Researcher: The target is single-strand binding protein from Actinomycetes: MTIPTQMSLTGFIATAPQLTFGQNGVARLHTRVGVDQYRQETDGGWTKLDPTFHDLVMFHTRAERAYGRFQVGDQIIASGYVHEFERTRNGASEMREQFVAKRMGHDPDRTKYEIHRRQPDHTPEPPGPGATPPTLHAV

The starting nanobody, numbered sequentially along its chain, is: EVQLVESGGGLVQPGGSLTLSCAASGFTIEGILMAWYRQAPGKKRELVAFILTPSNTYYMDSVKGRFTISRDNAKNSVYLQMNSLRAEDTAVYYCAARDITTDDRSWGQGTLVTVSS

Folding the sequences together gives this model.
């Protein structure tokens, strides 16, 4: 049994996040993220190279929440996967890629923030009288 | 037409200071990643510093604490304050604008900085 993992992307928000909704009502957040690049020198130091920029998208309720929680310049860690797709530009087909973030958070190594911690006790409302338990169907 | 014009280069002794300026025309720099690069003879052009917002800046290690990049969106200009200059800082310095949506870059013509005793 292997540890279940996701790809990660660490960088900064480079364009103002944009929130759109598809015809099916699914929210989509889009931003460009900058990823710092470095080269290790022979003396053990590091030289900063040009950052690279990449499309990052999120979907559904997470996209809506992220829209209000991230802005240009924020240092982030995202977990998800790379999606490749074909796009026509100027009559020519080209392969493009985007990072589909399943999770995104502020990077604590690069950002100071406060955490509003959730209360540990939560008592669910009891079901009403005569409630029928849900029936689950096998597929 | 996009233009970037650097100025402020010159000859300075080690330990001295210079301020480089980059005036942009043909676009507004607001929301654009602005950067300074340098190229010494026989070396590749290297990133010195960039600025996206006043709180999102980066410096190469050898200049950190000595150089400060800044922007003035009202004057459509970017600056590099260079303090405690060393002979190793001798290079042609280039201003660059990066369109981070398209990855296109625009370059200035460069300004020479010479640090020599």
């Amino acid at each position: 049994m292997t540890i279940p993992t996701q790809m990660s992307l660490t960088g900064f928000i480079a364009t103002a996040p944009q929130l759109t909704f598809g015809q099916n009502g699914v929210a989509r957040l889009h931003t460009r993220v900058g990823v710092d690049q470095y080269r290790q020198e022979t003396d053990g130091g590091w030289t900063k190279l040009d950052p690279t920029f990449h499309d990052l998208v999120m979907f559904h309720t997470r996209a809506e929440r992220a829209y209000g929680r991230f802005q240009v310049g924020d240092q982030i860690i995202a977990s998800g996967y790379v999606h490749e797709f074909e796009r026509t530009r100027n009559g020519a087909s080209e392969m493009r890629e985007q990072f589909v973030a399943k999770r995104m958070g502020h990077d604590p190594d690069r950002t100071k923030y406060e955490i509003h911690r959730r209360q540990p006790d939560h008592t669910p409302e009891p079901p009403g009288p005569g409630a029928t338990p849900p029936t689950l169907h096998a597929v | 037409e996009v233009q970037l014009v650097e100025s402020g280069g010159g000859l300075v002794q080690p330990g001295g200071s210079l301020t480089l300026s980059c005036a942009a025309s043909g676009f507004t720099i607001e929301g654009i990643l602005m950067a300074w690069y340098r190229q010494a003879p026989g070396k590749k052009r290297e990133l010195v510093a960039f600025i996206l917002t006043p709180s999102n800046t980066y410096y190469m290690d050898s200049v950190k604490g000595r150089f400060t990049i800044s922007r003035d969106n009202a004057k459509n200009s970017v600056y590099l304050q260079m303090n405690s200059l060393r002979a190793e800082d001798t290079a042609v310095y280039y201003c660059a604008a990066r369109d981070i949506t398209t990855d296109d870059r625009s370059w200035g013509q460069g300004t020479l900085v010479t640090v020599s005793s």

Modeller: All structures and binding effects here are computed rather than measured, so they may be mistaken.

Researcher: The first trial is Ile32Leu in the binder's CDR1, where isoleucine has no steady contact with the target. Assess whether it damages binding.

Modeller: It doesn't; predicted binding improves, and this variant becomes the incumbent. Leucine makes no lasting contact either, and binder Asp103 loses its salt bridge to target Arg32, so the contacts don't explain the gain.

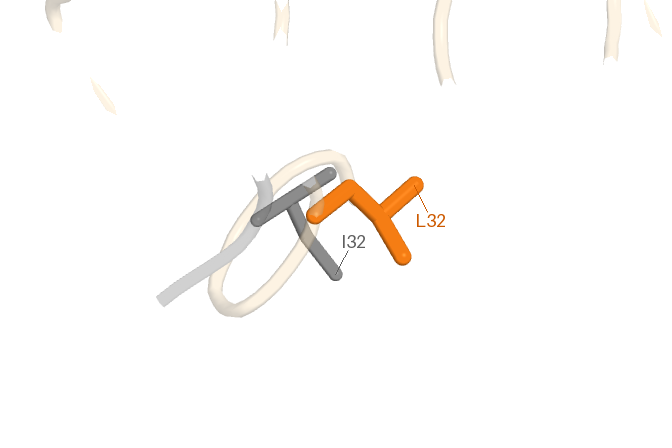
Ile32Leu, with the old side chain gray and the new one orange; target residues, blue in close-ups, are too distant to appear here. Each close-up shows one of several predicted models, with close polar atoms joined by dashes; the discussion ignores those that don't recur across predictions.

Researcher: Leu52 in CDR2 rests against target Phe12, Ala14 and Val72. How does Leu52Tyr affect the thermodynamic favourability of binding?

Modeller: It is predicted to drop sharply. The variant has no reliable placement on the target, so its contacts are unknown. A large ring with a polar hydroxyl may fit this hydrophobic patch poorly.

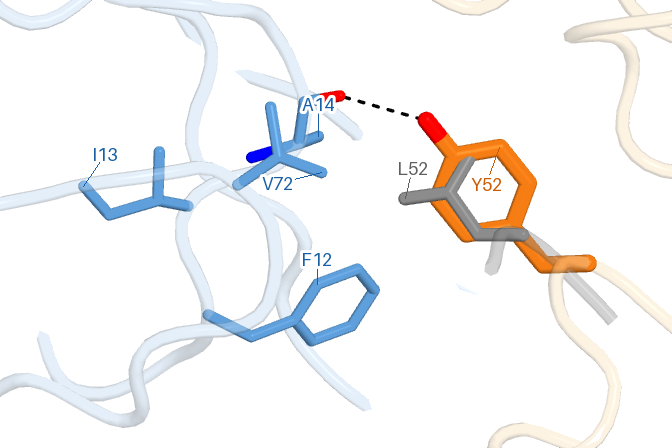
Leu52Tyr beside target Phe12, Ile13, Ala14 and Val72.

Researcher: If Leu52Val put a smaller side chain against those same three residues, would binding suffer?

Modeller: Yes, modelled binding would suffer badly, again with no dependable bound structure. Valine is hydrophobic, but it is shorter and branches nearer the backbone, so the patch probably needs leucine's reach and shape.

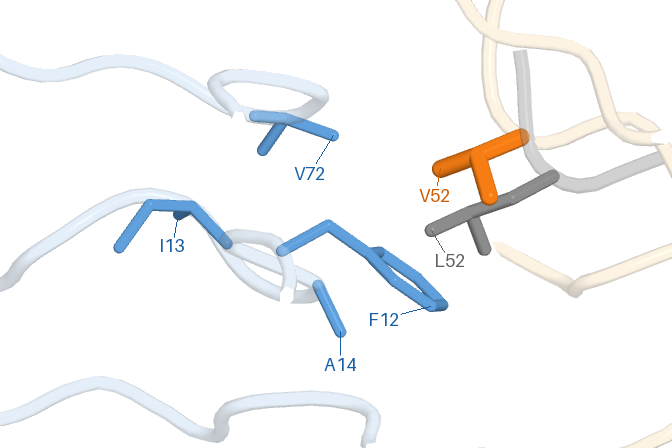
Leu52Val beside target Phe12, Ile13, Ala14 and Val72.

Researcher: Arg105 in CDR3 forms a salt bridge with target Asp50. Does Arg105Tyr hurt binding?

Modeller: No, predicted binding is essentially unchanged, and the incumbent keeps arginine. Tyrosine hydrogen-bonds to Asp50, which may compensate for the lost charge pair.

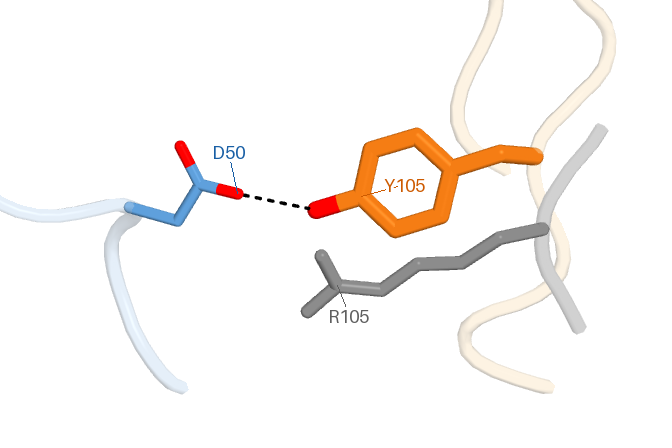
Arg105Tyr with target Asp50.

Researcher: Ile100 in CDR3 lies against target Ala14, Thr15 and Phe53, and its backbone hydrogen-bonds to target Arg32. Assess whether Ile100Tyr damages binding.

Modeller: It does; computed binding suffers greatly. How this variant would sit on the target is uncertain, but tyrosine may be too bulky for the space beside Ala14 and Phe53.

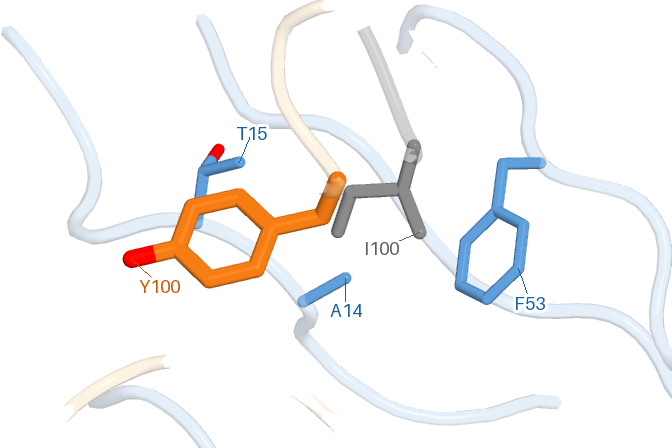
Ile100Tyr with target Ala14, Thr15 and Phe53.

Researcher: Arg105Leu replaces the binder's charged partner for target Asp50 with a hydrocarbon side chain. What happens to the favourability of binding?

Modeller: It goes down in the prediction. Leucine finds no steady contact, and binder Asn56 stops touching target Phe12, although binder Asp103 regains its salt bridge to target Arg32. Since tyrosine is tolerated here, the likely cost is losing a polar partner for Asp50.

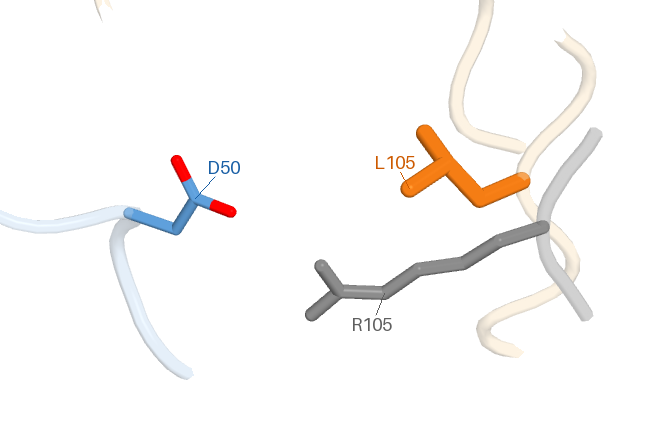
Arg105Leu with target Asp50.

Researcher: If Ile100Asp placed a carboxylate where the binder's isoleucine meets target Ala14, Thr15 and Phe53, would binding suffer?

Modeller: Yes, it is expected to suffer severely, and no trustworthy arrangement of the complex emerges. Burying a charge against this largely nonpolar surface is probably costly, even with target Arg32 nearby.

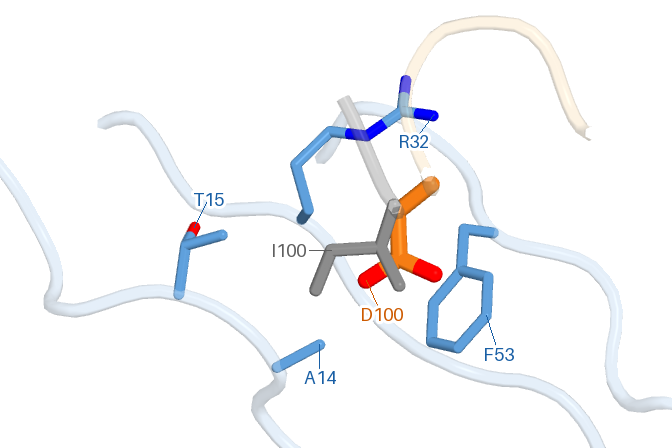
Ile100Asp laid onto the earlier design's pose, with target Ala14, Thr15, Arg32 and Phe53.

Researcher: Back in CDR2, leucine still covers target Phe12, Ala14 and Val72. Does Leu52Phe hurt binding?

Modeller: Yes, it hurts predicted binding greatly and leaves the binder's placement unresolved. Phenylalanine has no hydroxyl, so polarity alone is unlikely to explain the tyrosine result. Together with valine, the two rings suggest a close fit around leucine.

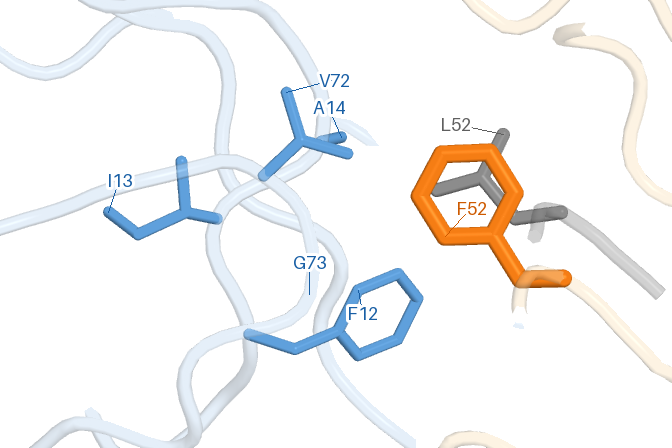
Leu52Phe with target Phe12, Ile13, Ala14, Val72 and Gly73.

Researcher: Tyr58 in CDR2 leans on target Lys48. Assess whether Tyr58Ser damages binding.

Modeller: It doesn't; modelled binding improves greatly, and Ser58 joins Leu32 in the incumbent. Serine hydrogen-bonds to target Asp36 and Lys48, while binder Leu47, Phe50 and Met60 gain contact with that lysine. Removing the ring plausibly lets the lysine settle against the binder, with a short polar side chain there to meet it.

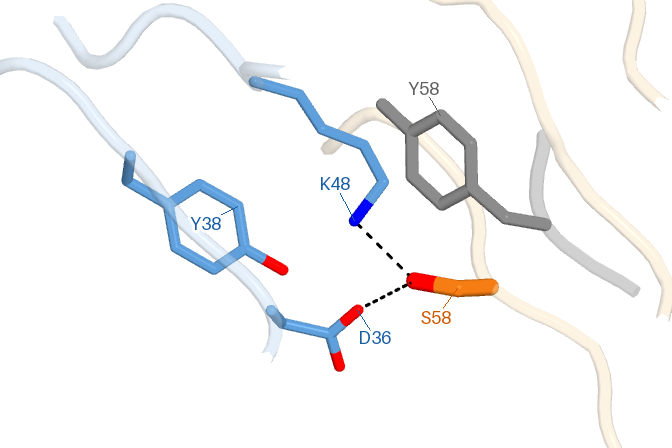
Tyr58Ser with target Asp36, Tyr38 and Lys48.

Researcher: Ser58Gly removes the side chain from that binder serine, the partner of target Asp36 and Lys48. How is the favourability of binding affected?

Modeller: It is predicted to fall, so serine stays. Glycine only grazes Lys48, and both hydrogen bonds disappear. Binder Met60 also leaves that lysine, and binder Asn56 loses its hydrogen bond to the backbone of target Gly73. Smallness alone seems insufficient: the hydroxyl probably matters, and glycine may also loosen the backbone.

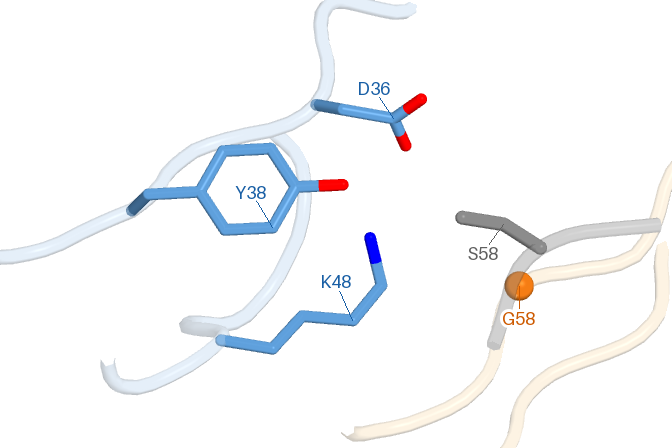
Ser58Gly with target Asp36, Tyr38 and Lys48.

Researcher: In the incumbent, Ile100 touches target Ala14 and Phe53. If Ile100Pro were made, would binding suffer?

Modeller: No, predicted binding would actually improve a great deal, and proline is carried forward. It keeps both contacts and has the backbone hydrogen bond to target Arg32 that isoleucine shows in earlier designs. Binder Leu33 gains contact with target Phe12, while binder Met60 loses contact with target Lys48. Proline's compact ring may hold CDR3 in a suitable shape, without tyrosine's bulk or aspartate's charge.

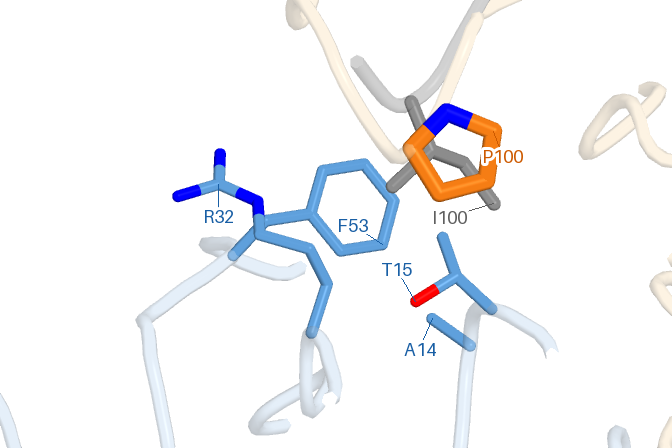
Ile100Pro with target Ala14, Thr15, Arg32 and Phe53.

Researcher: Tyr59 in CDR2 only brushes target Lys48. Does Tyr59Leu hurt binding?

Modeller: No, computed binding is about the same, and the incumbent stands. Leucine's contact with the lysine is just as marginal, suggesting that this side chain contributes little to the interface.

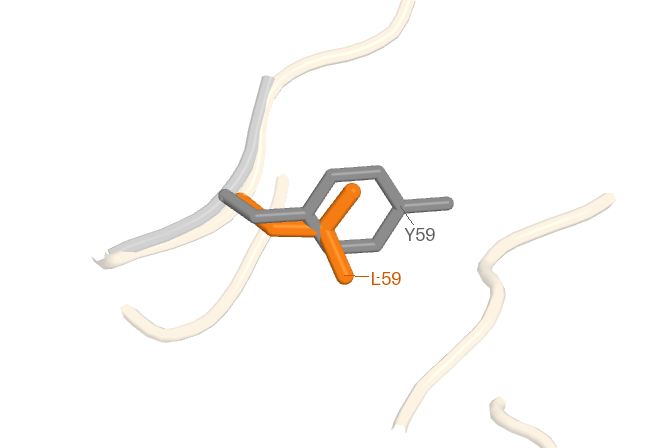
Tyr59Leu, with no target residue near enough to be drawn.

Researcher: Thr101 in CDR3 makes glancing contact with target Thr15 and Arg32. Assess whether Thr101Trp damages binding.

Modeller: It doesn't; predicted binding is stable, and threonine stays. Tryptophan spreads over target Thr15, Gln18, His30, Thr31 and Arg32, and binder Pro100 now reaches Thr15 too. That surface is polar, so the cost of displacing its water may cancel the added packing.

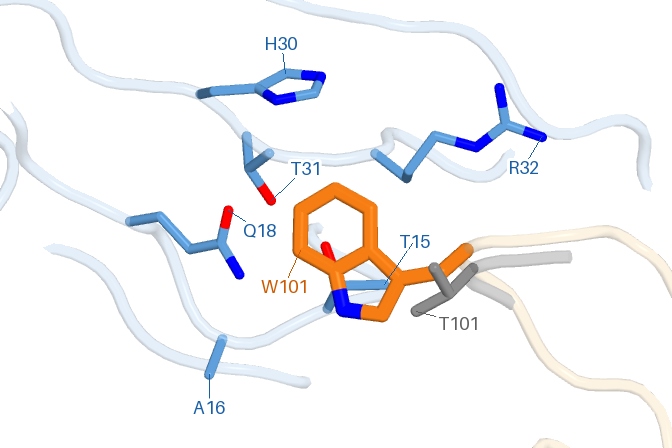
Thr101Trp with target Thr15, Ala16, Gln18, His30, Thr31 and Arg32.

Researcher: Phe50 in CDR2 sits against target Phe12, Lys48 and Pro51. How does Phe50Leu affect the favourability of binding?

Modeller: It is essentially unaffected in the model, so the substitution isn't kept. Leucine retains only the Pro51 contact. Binder Leu33 also loses target Phe12, and binder Ser58 loses its hydrogen bond to target Lys48. The contacts don't explain why these losses cost so little.

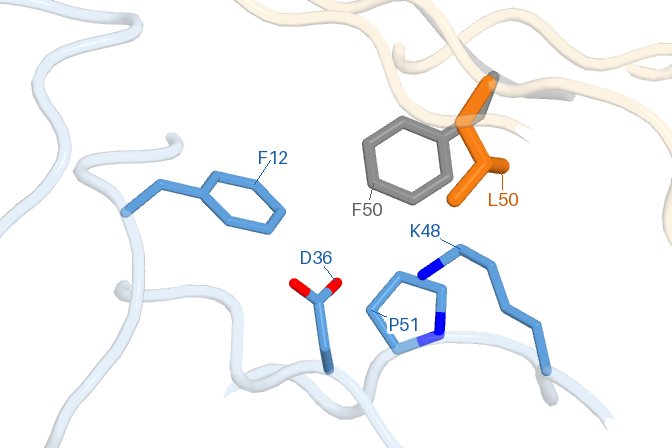
Phe50Leu with target Phe12, Asp36, Lys48 and Pro51.

Researcher: If Arg105Lys replaced the CDR3 arginine that pairs with target Asp50, would binding suffer?

Modeller: No, it is expected to hold steady, and arginine stays. Lysine preserves the salt bridge, consistent with this position needing a positive charge or hydrogen-bond donor more than one particular shape.

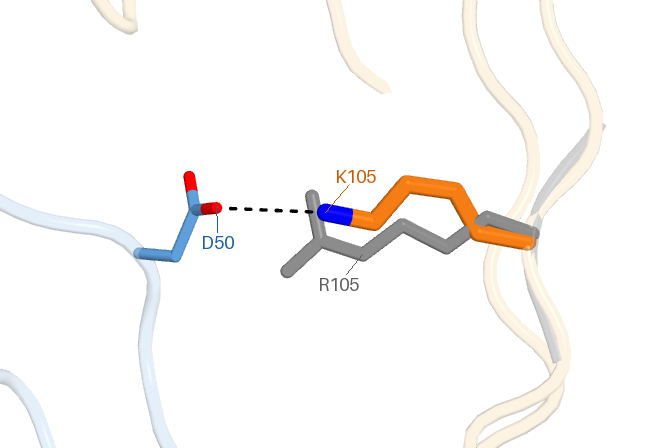
Arg105Lys with target Asp50.

Researcher: Which design comes out best overall?

Modeller: The incumbent carrying Ile32Leu, Tyr58Ser and Ile100Pro, which is predicted to bind far better than the start: EVQLVESGGGLVQPGGSLTLSCAASGFTIEGLLMAWYRQAPGKKRELVAFILTPSNTSYMDSVKGRFTISRDNAKNSVYLQMNSLRAEDTAVYYCAARDPTTDDRSWGQGTLVTVSS

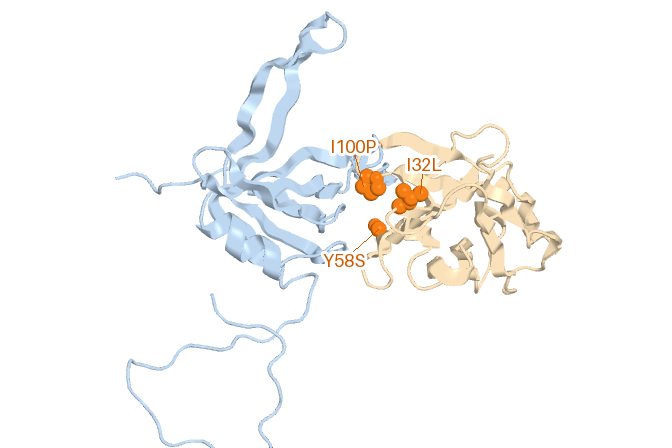
The final complex, with the target pale blue, the binder pale orange and the side chains that differ from the start as orange spheres.

Researcher: What does this target want from a binder?

Modeller: The predictions favour closely fitted nonpolar side chains over target Phe12, Ala14, Phe53 and Val72. That means leucine at binder position 52, avoiding valine, phenylalanine and tyrosine, and proline at 100, avoiding tyrosine and aspartate. Near the target's charged residues they favour polar partners: serine at 58 for Lys48, rather than tyrosine or glycine, and arginine, lysine or tyrosine at 105 for Asp50, rather than leucine.

Binder Leu33, Tyr37, Leu47, Thr53, Asn56 and Arg98 also support the modelled interface, though no trial varies them. Leucine is preferred to isoleucine at 32 without a steady contact, while 50 and 59 tolerate leucine. Covering more surface, as tryptophan does at 101, brings no predicted gain by itself.